The target was an NAD(P)-binding domain-containing protein from *Streptococcus equinus*.

Target sequence: MANISIFGKGNMAQALKARYEEAGNTVTLIGHEADALLGEIVILAVPYPAVDDILSKYASALNGKIVVDITNPLDFNTLCQL

Starting antibody Fv, numbered sequentially along each chain: VH: QVQLQQSGAELVKPGASVKLSCKASGYDIKFYYNQWVKQRPGQGLEWIGEIWPVIGEENYNQKFKGKATLTVDTSSSTAYMQLSSLTSEDSAVYYCANHYKKGDYWGQGTTLTVSS VL: DVVMTQTPLSLPVSLGDQASISCRSSQSVQLNEDDDAIHWYLQKPGQSPKLLIYKVSNRASGVPDRFSGSGSGTDFTLKISRVEAEDLGVYFCSQDFGVTSTFGGGTKLEIK

All structures and effects on binding described here are a structure prediction model's estimates, plausible but not measured.

## Mutant 1

Mutating light-chain Leu31 to Asp, in CDR-L1, made the modelled interaction stronger than in the starting design. The leucine had only grazed target Lys17 and Glu33, and the aspartate made no consistent contact. The gains lay elsewhere: light-chain Asn32 met target Thr28 and hydrogen-bonded to the Leu29 backbone, and heavy-chain His99 reached target His32, although heavy-chain Trp52 lost target Ile30. The benefit may therefore have been indirect, through a resettling of CDR-L1. This mutant became the reference, the best design so far and the basis for further mutations.

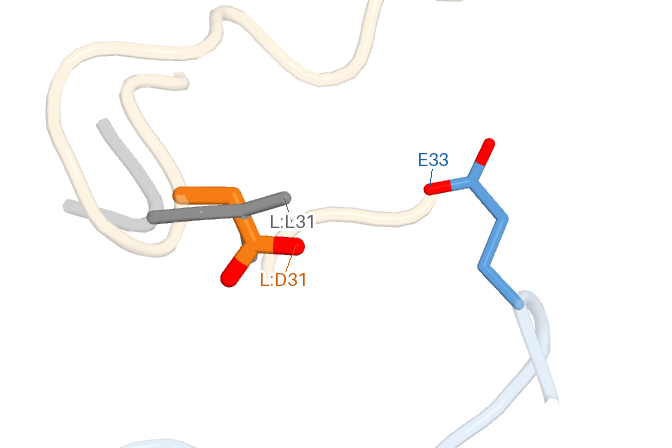
Light-chain Leu31 to Asp near target Glu33, with the old side chain in gray, the new one in orange and the target in blue. The close-ups each come from a single predicted structure, whose polar contacts are dashed; the text counts only contacts that most of the models share.

## Mutant 2

Heavy-chain Phe31 to Trp, heavy-chain Trp52 to Tyr and light-chain Ala37 to Tyr were together predicted to be advantageous. In CDR-H1, the phenylalanine had rested against Asp53 and Lys57 of a target helix, and the larger indole also covered Ile54 and Tyr58. In CDR-H2, Trp52 had lain against target Phe7 and Gly8, whereas tyrosine lay against Gly8 and Gly31 and hydrogen-bonded to the Ile30 backbone. Glycines leave the main chain accessible, which may suit a flat ring with a hydroxyl.

In CDR-L1, Tyr37 contacted target His32 and hydrogen-bonded to Glu33, where alanine had had no steady partner. Other contacts shifted too, including the loss of a hydrogen bond between heavy-chain Glu50 and target His32. No one mutation could be credited, and all three passed into the new reference.

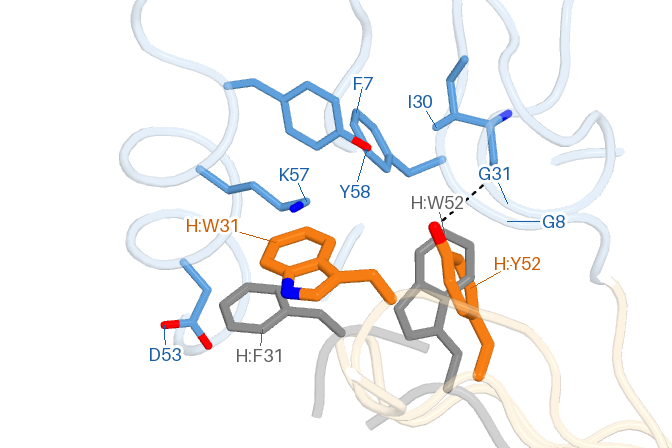
Heavy-chain Phe31 to Trp and Trp52 to Tyr, with target Phe7, Gly8, Ile30, Gly31, Asp53, Lys57 and Tyr58.

## Mutant 3

The combination of heavy-chain Trp31 to Gly, heavy-chain Tyr52 to Arg and light-chain Lys55 to Asn was predicted to be severely damaging. The mutant could not be placed reliably on the target, so only the former contacts offered clues. Glycine removed the ring that had covered the target helix, arginine put a flexible cation against the target glycines, and asparagine could not keep the CDR-L2 salt bridge to target Glu33. The reference was unchanged.

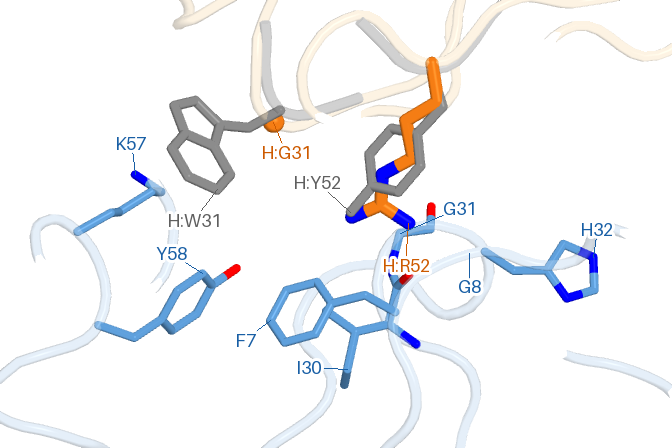
Heavy-chain Tyr52 to Arg and Trp31 to Gly, laid onto the reference pose near target Gly8, Ile30, Gly31, Lys57 and Tyr58.

## Mutant 4

With heavy-chain Val54 to Tyr, light-chain Asp31 to Gly and light-chain Tyr37 to Gly, the modelled interaction became much weaker. No dependable binding geometry emerged. Val54 in CDR-H2 had only brushed target Ala50, Asp53 and Ile54, and Asp31 had been marginally in contact with target Lys17. Losing the Tyr37 contacts with target His32 and Glu33 was a plausible cause, as were crowding by the new tyrosine and a floppier CDR-L1. None of the mutations was kept.

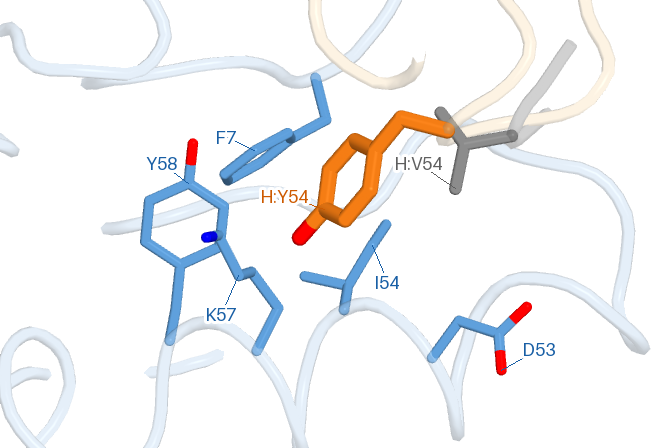
Heavy-chain Val54 to Tyr, with target Phe7, Asp53, Ile54, Lys57 and Tyr58.

## Mutant 5

Heavy-chain Glu57 to Thr with light-chain Gly98 to Leu was expected to hurt binding badly, and the model settled on no trustworthy arrangement. Both original residues had held the same target loop. Glu57 in CDR-H2 had hydrogen-bonded to the backbone of Lys9 and Gly10, and Gly98 in CDR-L3 had bonded to Lys9 through its own backbone. Threonine was probably a poor substitute for the longer, charged glutamate, and leucine may have obstructed the close approach of CDR-L3. The pair was discarded.

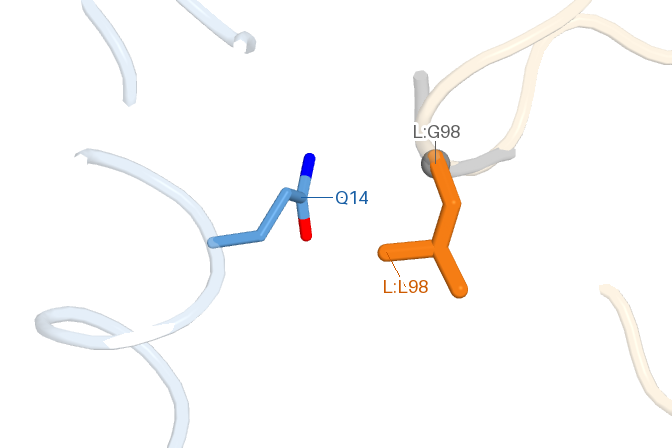
Light-chain Gly98 to Leu, superimposed on the reference pose beside target Gln14.

## Mutant 6

A large loss of predicted binding followed heavy-chain Glu50 to Arg and light-chain Gly98 to Ala. Glu50 in CDR-H2 had formed a salt bridge with target Lys9, so arginine would have set like charges face to face. Even the methyl group of alanine might have disturbed the Gly98 backbone bond to that lysine. The placement was too uncertain to test either idea, and the reference stood.

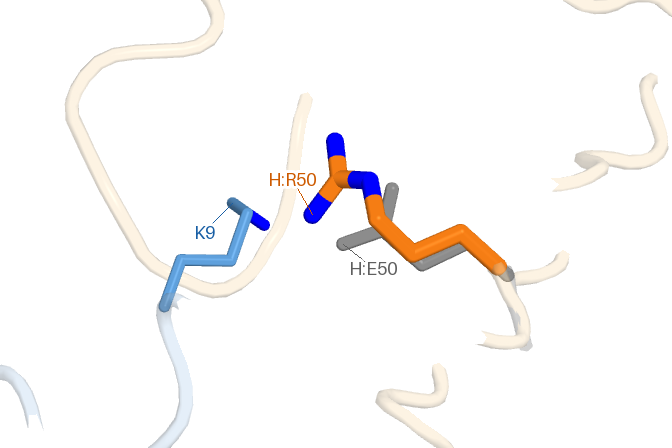
Heavy-chain Glu50 to Arg, laid onto the reference pose next to target Lys9.

## Mutant 7

Heavy-chain Tyr52 to Trp, heavy-chain Lys101 to Tyr and light-chain Glu33 to Leu greatly weakened the modelled interaction, leaving no credible docked structure. The mutations removed the hydroxyl near the target Ile30 backbone, a CDR-H3 positive charge beside target Asp35, and a CDR-L1 hydrogen-bonding partner of target Thr26. Tryptophan at position 52 had been compatible with docking in earlier designs, so the other mutations may well have contributed. All three were dropped.

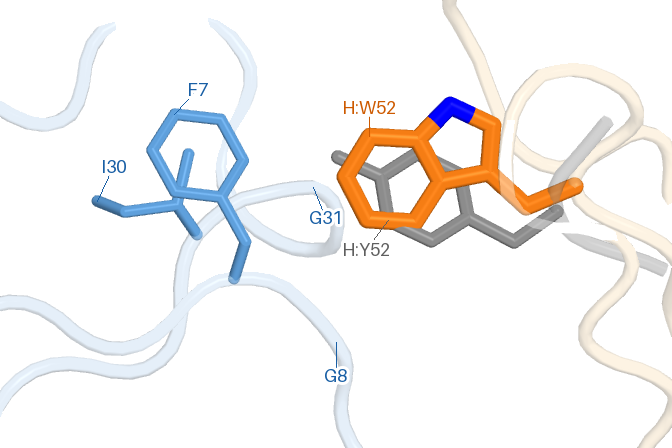
Heavy-chain Tyr52 to Trp, with target Phe7, Gly8, Ile30 and Gly31.

## Mutant 8

Heavy-chain Gly56 to Ser and light-chain Val56 to Ala were jointly expected to help binding. Neither position, in CDR-H2 and CDR-L2 respectively, touched the target consistently before or after, so the contacts did not explain the gain. Each adjoined a contacting residue, heavy-chain Glu57 or light-chain Lys55, and an effect on loop shape was conceivable. This mutant became the reference.

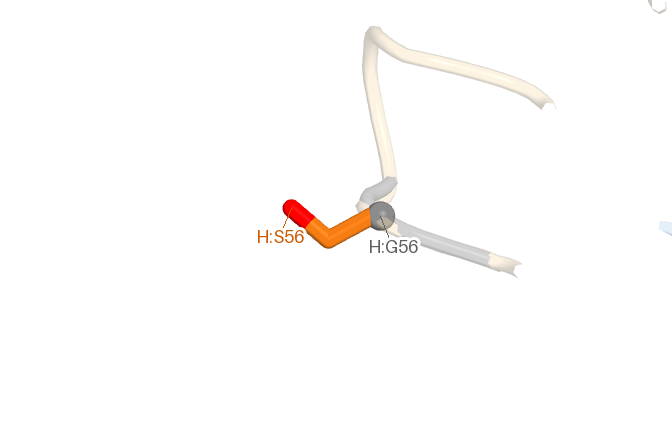
Heavy-chain Gly56 to Ser, with no target residue near enough to be drawn.

## Mutant 9

Pairing heavy-chain Tyr52 to Gln with light-chain Tyr37 to Phe was predicted to be very damaging. The position of the antibody became uncertain. Glutamine could still form hydrogen bonds but offered no ring to lay against target Gly8 and Gly31, while phenylalanine kept a ring but lacked the hydroxyl to bond with target Glu33. Both tyrosines were retained in the reference.

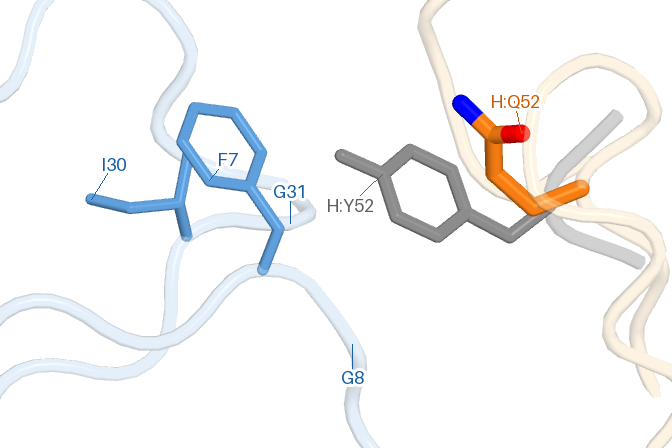
Heavy-chain Tyr52 to Gln, with target Phe7, Gly8, Ile30 and Gly31.

## Mutant 10

The modelled interaction was far weaker after heavy-chain Tyr52 to Phe, light-chain Tyr37 to Asp and light-chain Gly98 to Asn. No reliable complex was obtained. Phenylalanine had no hydroxyl to offer the target Ile30 backbone, aspartate would have brought negative charge toward target Glu33, and asparagine added bulk where CDR-L3 met target Lys9. Any of these could have been responsible, and none was carried forward.

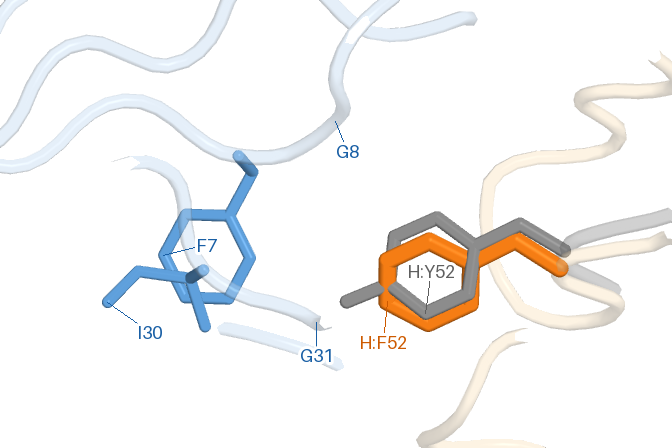
Heavy-chain Tyr52 to Phe, with target Phe7, Gly8, Ile30 and Gly31.

## Mutant 11

Heavy-chain Tyr52 to His together with light-chain Asp96 to Lys was expected to hurt considerably, and the docking was again unresolved. Histidine may have been too short to reproduce the tyrosine's bond to target Ile30. Asp96 in CDR-L3 had lain against target His32 and bonded to it through the backbone. Lysine could in principle keep such a bond, but its length and opposite charge may have unsettled the site. The reference was retained.

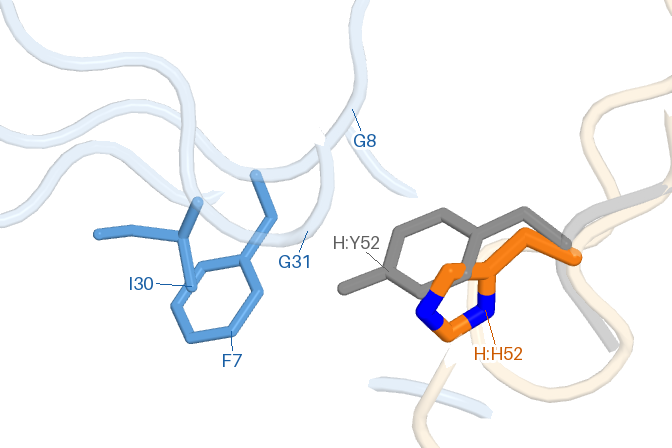
Heavy-chain Tyr52 to His, superimposed on the reference pose near target Phe7, Gly8, Ile30 and Gly31.

## Mutant 12

Heavy-chain Trp31 to His and Lys101 to Arg were predicted to be strongly damaging. Histidine kept target Asp53 and Lys57 but lost Ile54 and Tyr58, leaving the same partners as the original phenylalanine. Arginine contacted target Asp35 just as lysine had. Heavy-chain Val54 gained contact with the target helix, while heavy-chain Lys30, Tyr52 and Ile55 each gave up some packing. Poorer coverage of the helix's hydrophobic residues was the likelier explanation, though it was not isolated. Neither mutation was adopted.

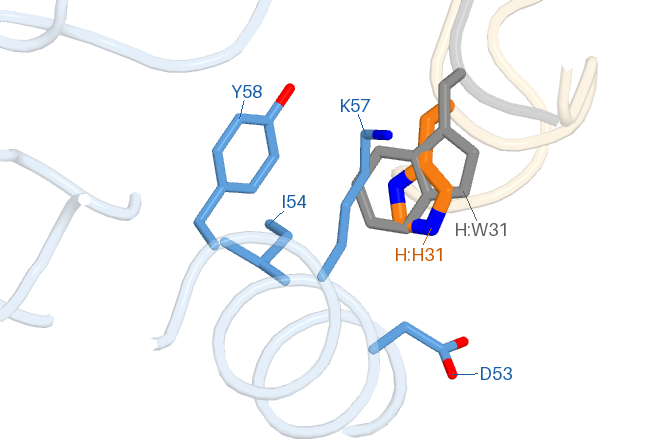
Heavy-chain Trp31 to His, with target Asp53, Ile54, Lys57 and Tyr58.

## Mutant 13

Light-chain Asp31 to Glu and Val99 to Tyr made the modelled interaction much weaker. In the reference, Asp31 by now formed a salt bridge with target Lys17, and glutamate preserved it. Val99 in CDR-L3 had fitted against target Gly10 and Asn11 and made a backbone hydrogen bond to Lys9. Tyrosine touched Lys9 and Asn11 but lost both that bond and Gly10, suggesting that its bulk displaced the loop. CDR-L1 contacts also shifted, with light-chain Asp35 coming close to the like-charged target Glu33. The mutant was set aside.

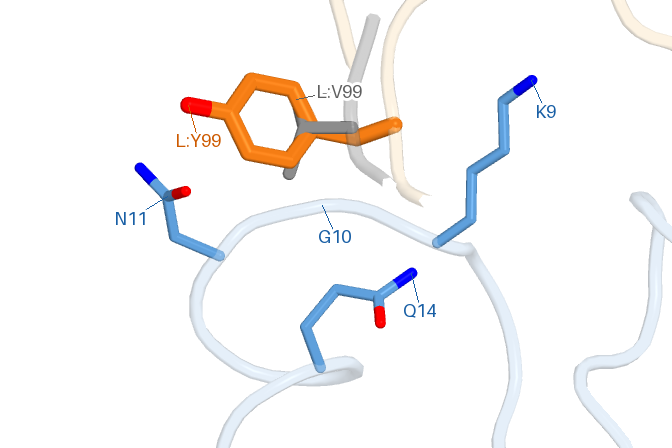
Light-chain Val99 to Tyr, with target Lys9, Gly10, Asn11 and Gln14.

## Mutant 14

On its own, heavy-chain Glu57 to Gln was predicted to be highly damaging. Glutamine kept the hydrogen bond to the target Gly10 backbone but lost the one to Lys9. The two side chains are nearly the same size, so the loop appeared to prefer a charged carboxylate, whose oxygens can both accept bonds from backbone NH groups. This reading also fitted the threonine in mutant 5. Glu57 stayed in the reference.

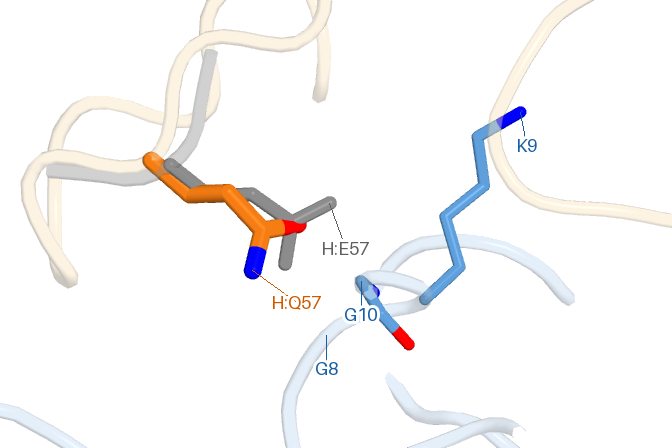
Heavy-chain Glu57 to Gln, with target Gly8, Lys9 and Gly10.

## Mutant 15

Heavy-chain Lys30 to Glu combined with light-chain Tyr37 to Phe was expected to hurt binding greatly. In CDR-H1, a salt bridge with target Asp53 gave way to neighbouring negative charges. Phe37 lost the hydrogen bond to target Glu33 and only skimmed that residue and His32. The backbone bond from light-chain Gly98 to target Lys9 also disappeared, and a few new contacts elsewhere evidently did not compensate. The shares of the two mutations could not be separated, and neither was kept.

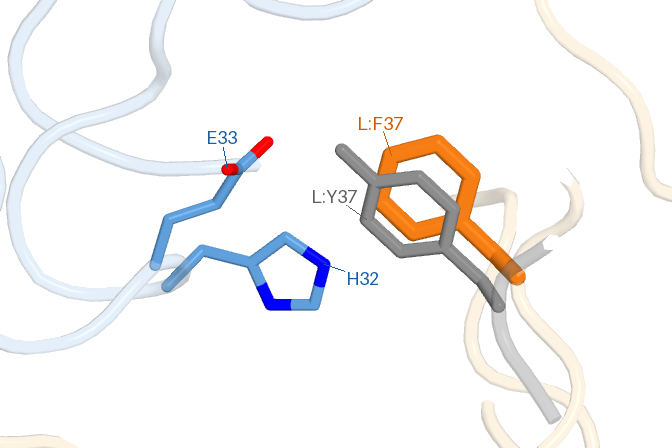
Light-chain Tyr37 to Phe, with target His32 and Glu33.

## Final design and interface preferences

Mutant 8 was the best design overall. It carried heavy-chain Phe31 to Trp, Trp52 to Tyr and Gly56 to Ser, and light-chain Leu31 to Asp, Ala37 to Tyr and Val56 to Ala. Its predicted interaction was much stronger than that of the starting design, with moderate confidence in the modelled interface.

Final sequence: VH: QVQLQQSGAELVKPGASVKLSCKASGYDIKWYYNQWVKQRPGQGLEWIGEIYPVISEENYNQKFKGKATLTVDTSSSTAYMQLSSLTSEDSAVYYCANHYKKGDYWGQGTTLTVSS VL: DVVMTQTPLSLPVSLGDQASISCRSSQSVQDNEDDDYIHWYLQKPGQSPKLLIYKASNRASGVPDRFSGSGSGTDFTLKISRVEAEDLGVYFCSQDFGVTSTFGGGTKLEIK

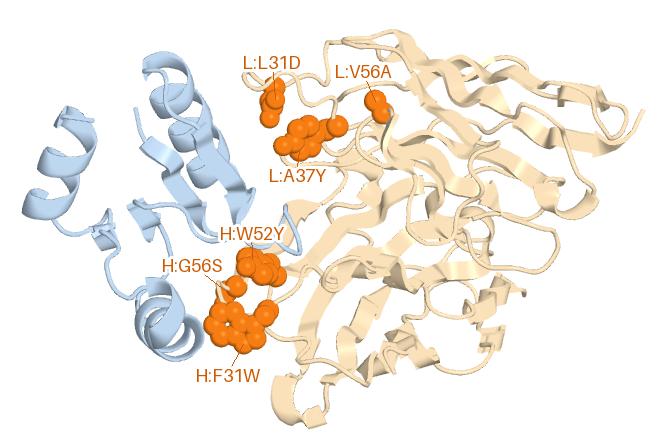
The final complex, with the target in pale blue, the antibody in pale orange and the side chains that differ from the start as orange spheres.

Around target Lys9 and Gly10, the predictions favored acidic residues and a close backbone approach. Heavy-chain Glu50 paired with the lysine, Glu57 bound the loop backbone, and compact light-chain Gly98 and Val99 added main-chain bonds. Of these preferences, only that for Glu57 was tested alone.

Along target Ile30 to Asp35, they favored tyrosines at heavy-chain 52 and light-chain 37, each providing packing and a hydrogen bond. Heavy-chain Tyr33 and light-chain Asp96 flanked target His32, while light-chain Lys55 met target Glu33 and heavy-chain Lys101 and Lys102 met target Asp35. On the target helix from Asp53 to Tyr58, they favored a broad aromatic side chain at heavy-chain 31 and a positive charge at heavy-chain 30. Light-chain Asp31 complemented target Lys17 at the periphery.

The changes to avoid, inferred mostly from combined mutations, were reversing the salt-bridge charges, neutralizing heavy-chain Glu57, enlarging light-chain Gly98 or Val99, shrinking heavy-chain Trp31, and stripping either introduced tyrosine of its ring or hydroxyl.